# Substitutions in a minibinder against ubiquitinyl hydrolase 1

The binder covers a mixed surface on ubiquitinyl hydrolase 1 from flowering plants (Mesangiospermae): helical leucines, aromatic loops and a patch of lysines and arginines. It is a 91-residue minibinder with two helices joined by a loop. All structures and binding effects here are model predictions, and experiments might disagree.

Target sequence: MLCFLLLQFRALADQIFRNPDYHKHVRKAVVKQLKEFRKHYEGYVPMEYKVYLKKMKRSGEWGDHVTLQAAADRFAAKICLLTSFRDTCLVEIVPRDATPTRELWLSFWCEVHYNSLYAVEDLPTRKTKKKHWLF

Starting binder: GKLLTKADAEQMLDDFHDKQMAKIMKFMKKAQAIMDKLVAKYPDDDDPDSPVFDAFDDWTYREMMQIQAKGRKALKDLLAWITNKFEEQAQ

Folding the sequences together gives this model.
Amino acid sequence: MLCFLLLQFRALADQIFRNPDYHKHVRKAVVKQLKEFRKHYEGYVPMEYKVYLKKMKRSGEWGDHVTLQAAADRFAAKICLLTSFRDTCLVEIVPRDATPTRELWLSFWCEVHYNSLYAVEDLPTRKTKKKHWLF
Amino acid sequence: GKLLTKADAEQMLDDFHDKQMAKIMKFMKKAQAIMDKLVAKYPDDDDPDSPVFDAFDDWTYREMMQIQAKGRKALKDLLAWITNKFEEQAQ
């Protein structure tokens, strides 16, 4: 599932701040969330937790499912992932301890341009089989 | 000629998706290989403002944005062609 997480911090910055150049701010905030709430995430991290934190501080490290959950928690945001344009699968990531105050939309392909598909096939962007987030 | 069916159009869009995925996966393999080399060369560099890792991040972003922009244009062109073909058949 590598495709959904490429450019994660820039995509999040674009959704949160309308500017992908804020990707370092987003990365820093996510790492801070991971550090402050370690017990919430450490069971999902496949390495020593402090090593993971040092890795994720590095510019160019790609985000993963843990950093997506941490972003949802940190920014009190529901993150909606579109996993395929033809077999539209929606994965919803909700904050652990808060009611979402906003909705962020991420797509590996075309997060803002799925409207063009409706003319061919009446493809719903939100009427999909929901997948359980935990993999 | 032969009429374009809904199933034909769906197959064309699936083929497009597969080709686009292959381009992205190829780039991801290239980027991962470069990142592995950078981490091996600079194993203690965890500076959030590292010039080396900043340059890698910027390069990855620019390349992927270009791949995605070309993909969006190609998809738009494919959908326009499909739509026009169905409209011609309906006359």

Each mutant is compared with its parent, the best design so far. Substitutions are always in the binder, and when several come together, their separate effects are uncertain.

## D54L, R72Q, I82L

Q: In helix 2, D54 bonds to target K24 and S59, R72 touches target C110, and I82 meets target V120. Are these substitutions expected to increase affinity?

A: No change is expected, so the parent stays. L54 rests against target K24 and S59, while Q72 and L82 contribute little contact. Packing may offset the lost salt bridge.

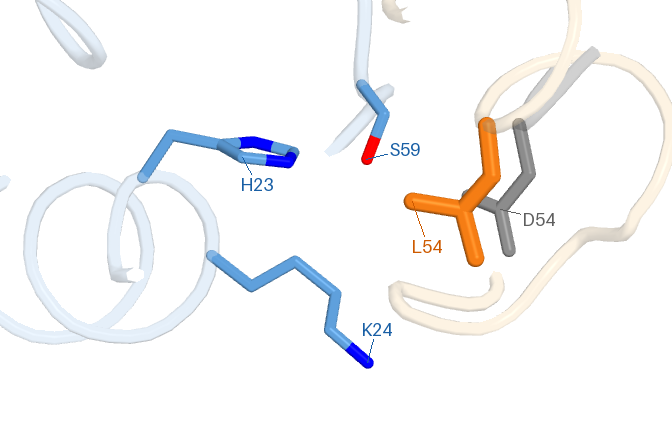
D54L beside target H23, K24 and S59, with the old side chain gray, the new orange and target residues blue. Each close-up shows one of several predicted models, with close polar atoms joined by dashes; a bond that most other predictions lack is treated as absent in the text.

## E10D, T60V

Q: E10 in helix 1 has no steady partner, and T60 in helix 2 grazes target L7. After these substitutions, is predicted binding more or less avid?

A: Apparently neither, and the parent stays. V60 meets target L6, but D10 finds no partner.

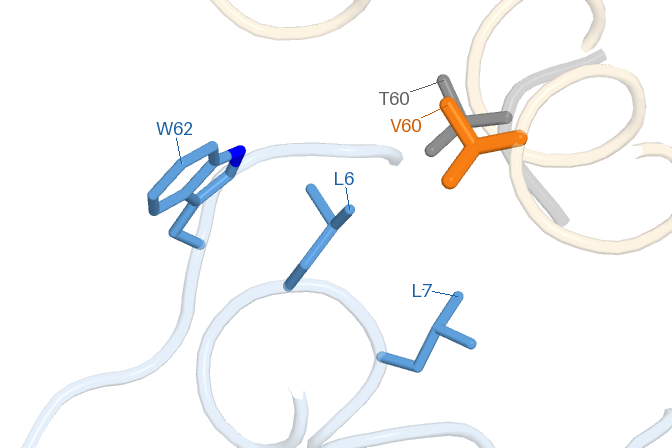
T60V with target L6, L7 and W62.

## M35K, T83N, E87K

Q: M35 in helix 1 lies against target R58 and E61. In helix 2, T83 brushes target A119 and E87 is free. Does this mutant give the target a stronger partner?

A: Yes, a stronger one is predicted, and it becomes the parent. The binder shifts, and K35 forms a salt bridge with target E61 while lying against target W62. Lysine's charged tip and greasy stem suit that pair, plausibly explaining the gain, since N83 and K87 make no steady contact.

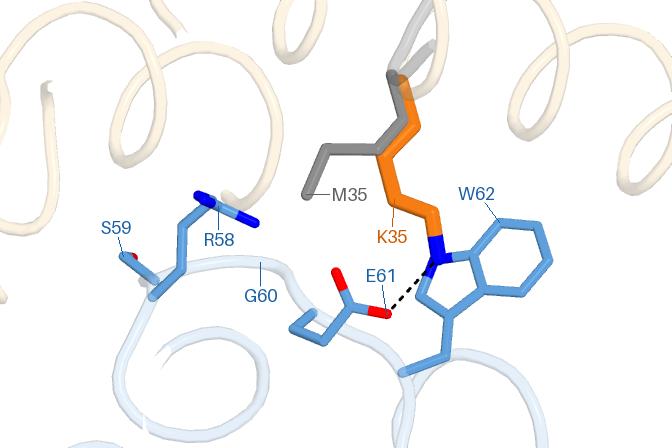
M35K with target R58 through W62.

## I24F, K35N, F56H

Q: I24 in helix 1 now lacks a steady partner, K35 holds target E61 and W62, and F56 in helix 2 skims target G60 and W62. How is predicted binding affected?

A: Negatively, so the parent stays. F24 reaches target C110, but H56 loses contact and the short, neutral N35 gives up the salt bridge, a likely cost.

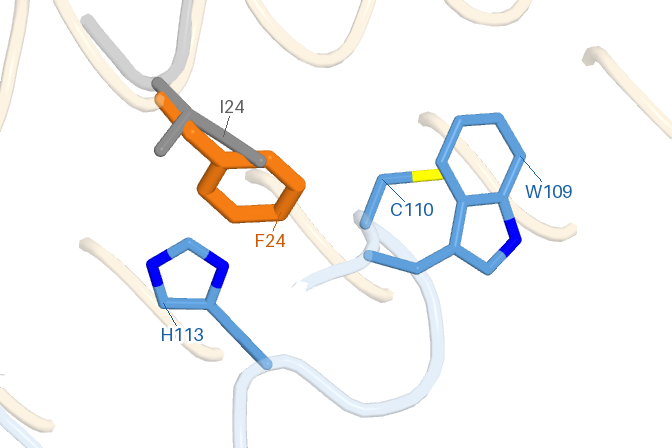
I24F with target W109, C110 and H113.

## P43M, F53P, F56V

Q: Loop residue P43 grazes target R58. In helix 2, F53 rests on target R58 and S59, and F56 skims target G60 and W62. Does this mutant gain or lose affinity?

A: It is predicted to lose a great deal and is dropped. No reliable bound arrangement emerges. Proline may disrupt helix 2, besides removing an aromatic contact.

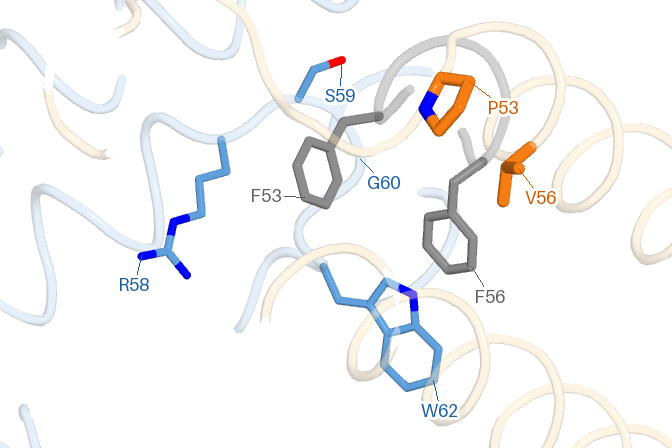
F53P and F56V with target R58, S59, G60 and W62.

## I24F, P43A, D54N

Q: I24 has no steady partner, P43 grazes target R58, and D54 bonds to target K24 and S59. Is binding preserved in this mutant?

A: No, it is predicted to fall, and the parent stays. F24 and A43 make only glancing contacts. N54 hydrogen-bonds to both partners without a salt bridge. Lost charge may matter, but leucine was tolerated here earlier, so bulky F24 is also a suspect.

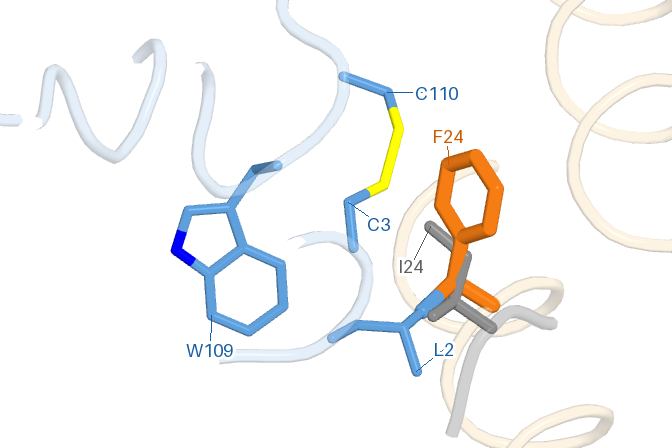
I24F with target L2, C3, W109 and C110.

## A31I, P43Y, D57L

Q: A31 in helix 1 touches target W62, P43 grazes target R58, and D57 in helix 2 pairs with target R10 beside target G60. Are these substitutions expected to increase affinity?

A: No; a large decrease is expected, and the parent stays. The complex cannot be modelled reliably. Leucine cannot balance arginine's charge, and isoleucine may crowd the tryptophan.

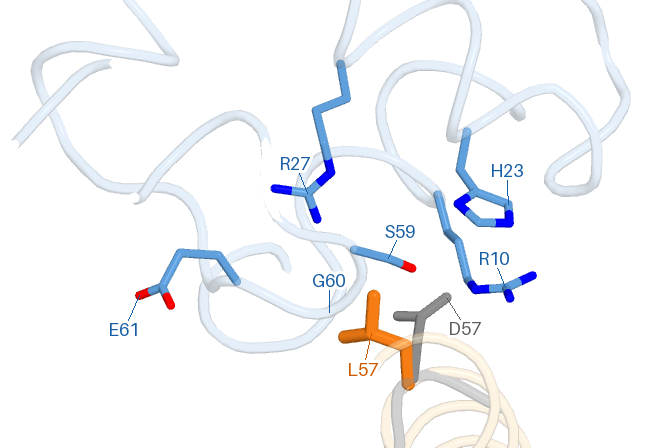
D57L overlaid on the parent's pose, with target R10, H23, R27 and S59 through E61.

## D14Q, Y61D

Q: D14 in helix 1 forms a salt bridge with target R86. Y61 in helix 2 covers target L7, R10 and P20. Does the mutant bind more or less avidly?

A: Less avidly, the prediction suggests, so it is dropped. The binder shifts, and Q14 touches target R86 without the charge pairing. D61 bridges to target R10 but abandons the nonpolar partners, probably a poor trade.

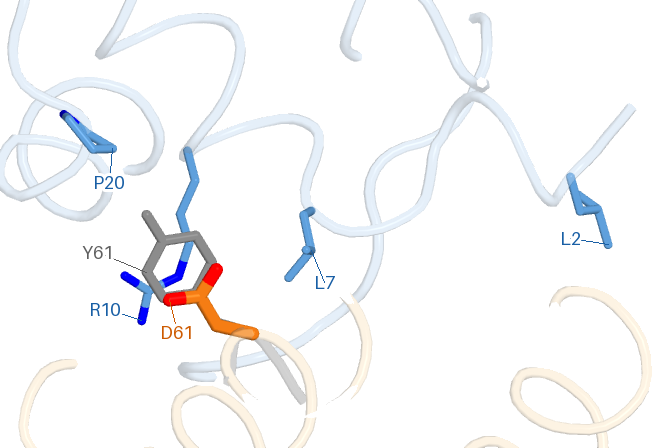
Y61D with target L2, L7, R10 and P20.

## E10S, Q32E, D54N

Q: E10 is free, Q32 in helix 1 lies against target W62, and D54 bonds to target K24 and S59. Does the target get a stronger partner?

A: No, a weaker one is predicted, and the parent stays. S10 remains free, E32 still touches target W62, and N54 keeps only hydrogen bonds. Binder A31 loses target W62, while salt bridges appear elsewhere. The contacts leave the cause unclear.

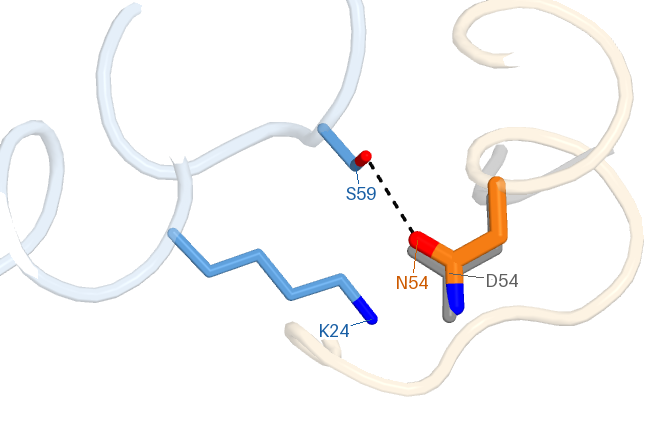
D54N with target K24 and S59.

## E10T, F27N, Y61E

Q: E10 is free, F27 in helix 1 meets target L6, and Y61 covers target L7, R10 and P20. How is predicted binding affected?

A: Negatively, and the parent stays. The binder shifts, T10 and N27 lack partners, and E61 of the binder pairs with target R10. New salt bridges from the loop apparently cannot replace aromatic cover over the target's leucines.

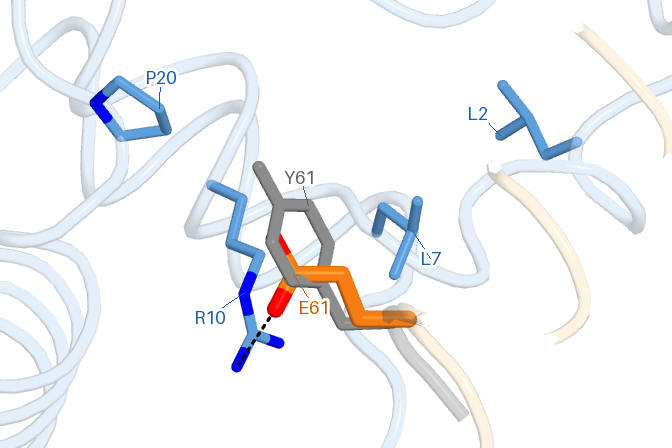
Y61E with target L2, L7, R10 and P20.

## M21L, F53H, Y61D

Q: M21 in helix 1 touches target W109, F53 rests on target R58 and S59, and Y61 covers target L7, R10 and P20. Is affinity gained or lost?

A: A loss is predicted, so the mutant is dropped. L21 and H53 keep their partners despite a shifted pose. D61 again trades nonpolar contact for a salt bridge, making it the likeliest cause.

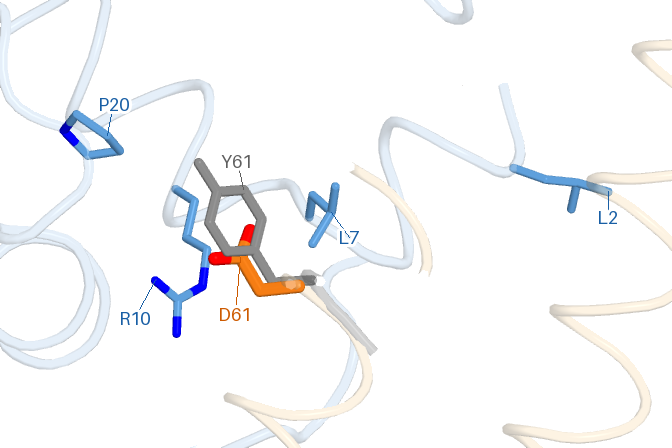
Y61D with target L2, L7, R10 and P20.

## K6R, E10D, Q68M

Q: K6 and E10 in helix 1 are free, and Q68 in helix 2 brushes target E111. Is binding preserved?

A: Yes, essentially unchanged in the prediction, so the parent stays. The binder shifts, R6 meets target Y118, D10 bonds to target R86 and Y118, and M68 grazes target F108. Why these contacts bring no gain is unclear.

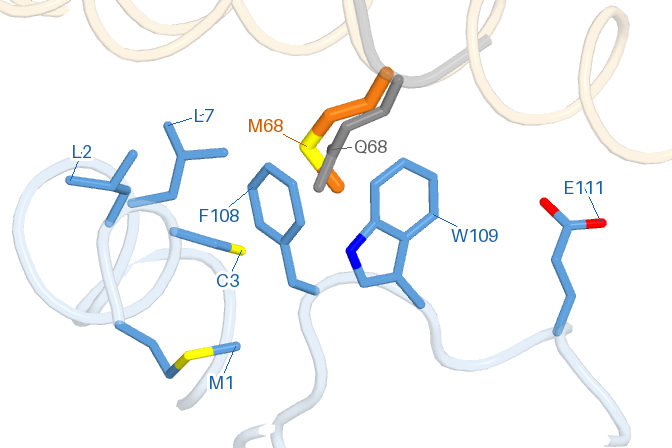
Q68M with target L2, C3, L7, F108, W109 and E111.

## E10N, K35R, D46N

Q: E10 is free, K35 holds target E61 and W62, and loop residue D46 touches target K54. Are these substitutions expected to increase affinity?

A: No; a large decrease is expected, and the parent stays. N10 makes only slight contact, and N46 hydrogen-bonds to target R58. R35 keeps the salt bridge but leaves target W62 and approaches target R58. Repulsion there, plus one less acid near the basic patch, may explain the drop.

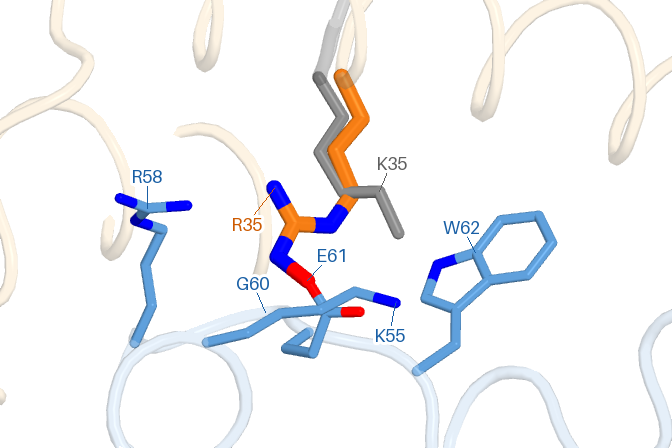
K35R with target K55, R58, G60, E61 and W62.

## E10D, T60V on the K35 parent

Q: E10 is free, and T60 grazes target L6 and L7. After these substitutions, is binding more or less avid?

A: More avid, according to the prediction, and this mutant becomes the parent. D10 forms a salt bridge with target R86 and a hydrogen bond to target Y118, while V60 only skims the leucines. This pair was neutral in the starting design, so the altered pose may bring D10 within reach. Yet the same bonds gave no gain alongside K6R and Q68M, so D10 cannot take sole credit.

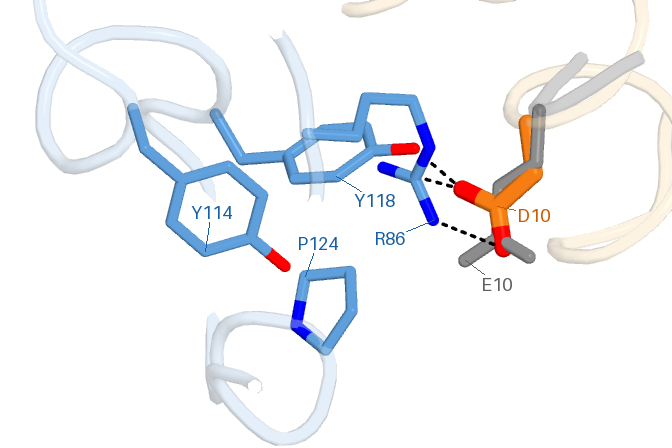
E10D with target R86, Y114, Y118 and P124.

## A9Y, D44S

Q: A9 in helix 1 is free, and loop residue D44 brushes target K54. Does the target get a stronger partner?

A: No, a weaker one is predicted, and the parent stays. Neither new residue makes steady contact, and binder Q20, I24 and M25 lose target W109, C3 and L2, respectively. Removing an acid near the basic patch may contribute, but those distant losses are unexplained.

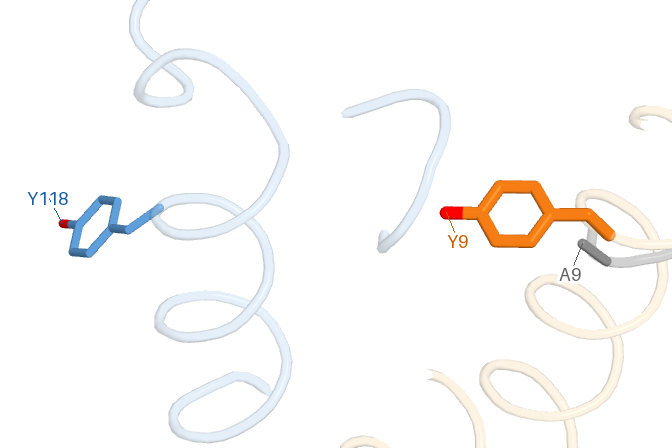
A9Y with target Y118.

## K6Q, R72K

Q: K6 is free, and R72 skims target C110 and V112. How is predicted binding affected?

A: It isn't, really, so the parent stays. Neither new residue has a steady partner, suggesting that these positions are peripheral.

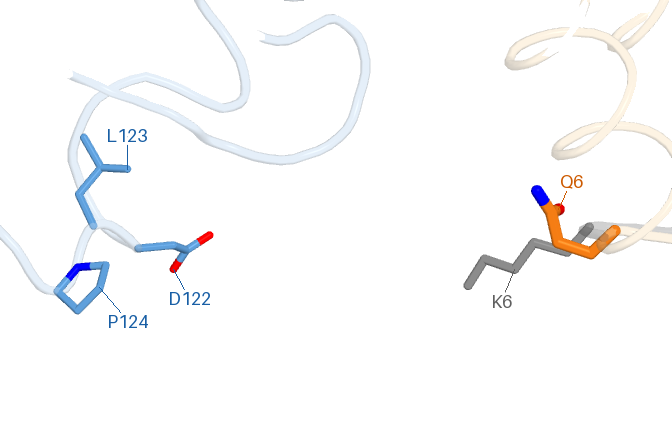
K6Q with target D122, L123 and P124.

## Q20L, F27Y, R72S

Q: In helix 1, Q20 touches target W109 and F27 meets target L6. R72 skims target C110 and V112. Is affinity gained or lost?

A: A loss is predicted, and the parent stays. L20 adds target F108 and S72 makes glancing contacts, but Y27 leaves target L6 and binder I24 leaves target W109. Tyrosine's hydroxyl may fit poorly beside the leucine.

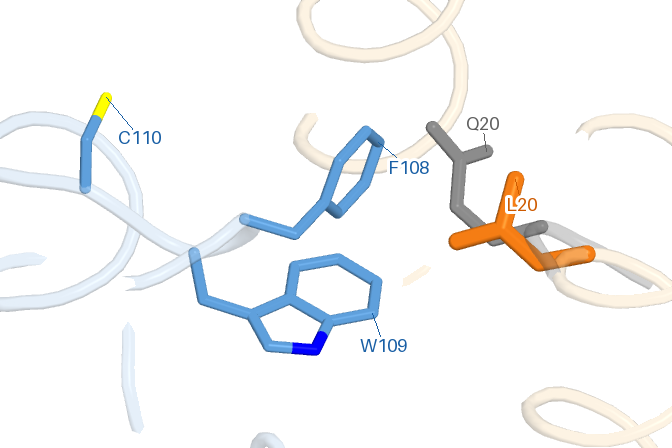
Q20L with target F108, W109 and C110.

## D10M, V39W, M64N

Q: D10 bonds to target R86 and Y118, V39 in helix 1 touches target R58, and M64 in helix 2 covers target C3, L6 and L7. Is binding preserved?

A: No, it is predicted to fall, and the mutant is dropped. W39 adds target K55 and E61, but M10 replaces polar bonds with packing, and N64 retains only target L7. Binder M25 and M28 also lose target L2. Thinner nonpolar cover and the missing salt bridge probably outweigh the additions.

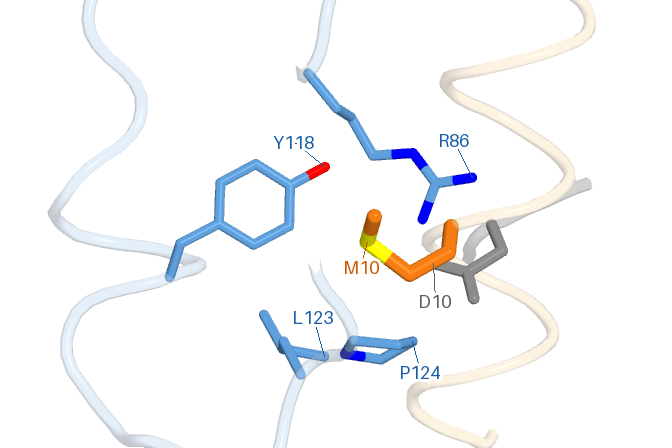
D10M with target R86, Y118, L123 and P124.

## What this target wants

The best design carries E10D, M35K, T60V, T83N and E87K, and is predicted to bind far better than the start.

Final binder: GKLLTKADADQMLDDFHDKQMAKIMKFMKKAQAIKDKLVAKYPDDDDPDSPVFDAFDDWVYREMMQIQAKGRKALKDLLAWINNKFKEQAQ

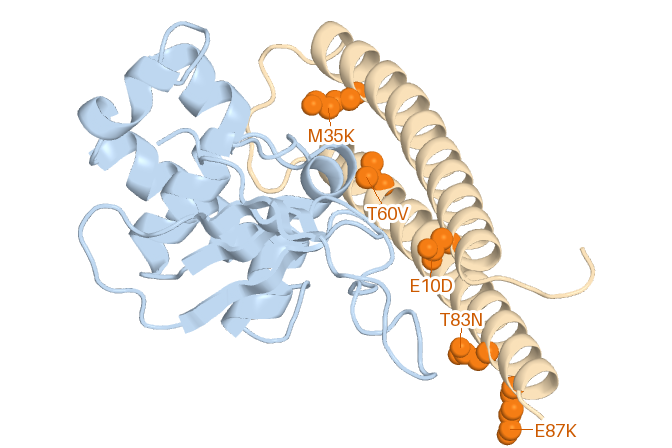
The final complex, with the target pale blue, the binder pale orange and substituted side chains as orange spheres.

The predictions favor a nonpolar center, with binder F27, M28, Y61 and M64 covering the target's leucines L2, L6 and L7. Binder H17, Q20 and I24 meet target W109, small A31 sits against target W62, and aromatic F53 rests on target R58 and S59.

Around that center, they favor matched charges: binder D10 and D14 at target R86, D57 and D58 at target R10, and D49 and D54 at target K24, although one mutant tolerates L54. Lysine at binder position 35 suits target E61 and W62.

Though always tested alongside other substitutions, the changes to avoid appear to be acids at binder position 61, more polar residues at 27 or 64, phenylalanine at 24, arginine or asparagine at 35, asparagine at 54, proline at 53, and removal of acids facing the basic patch. In these predictions, an extra salt bridge does not make up for uncovering the target's leucines.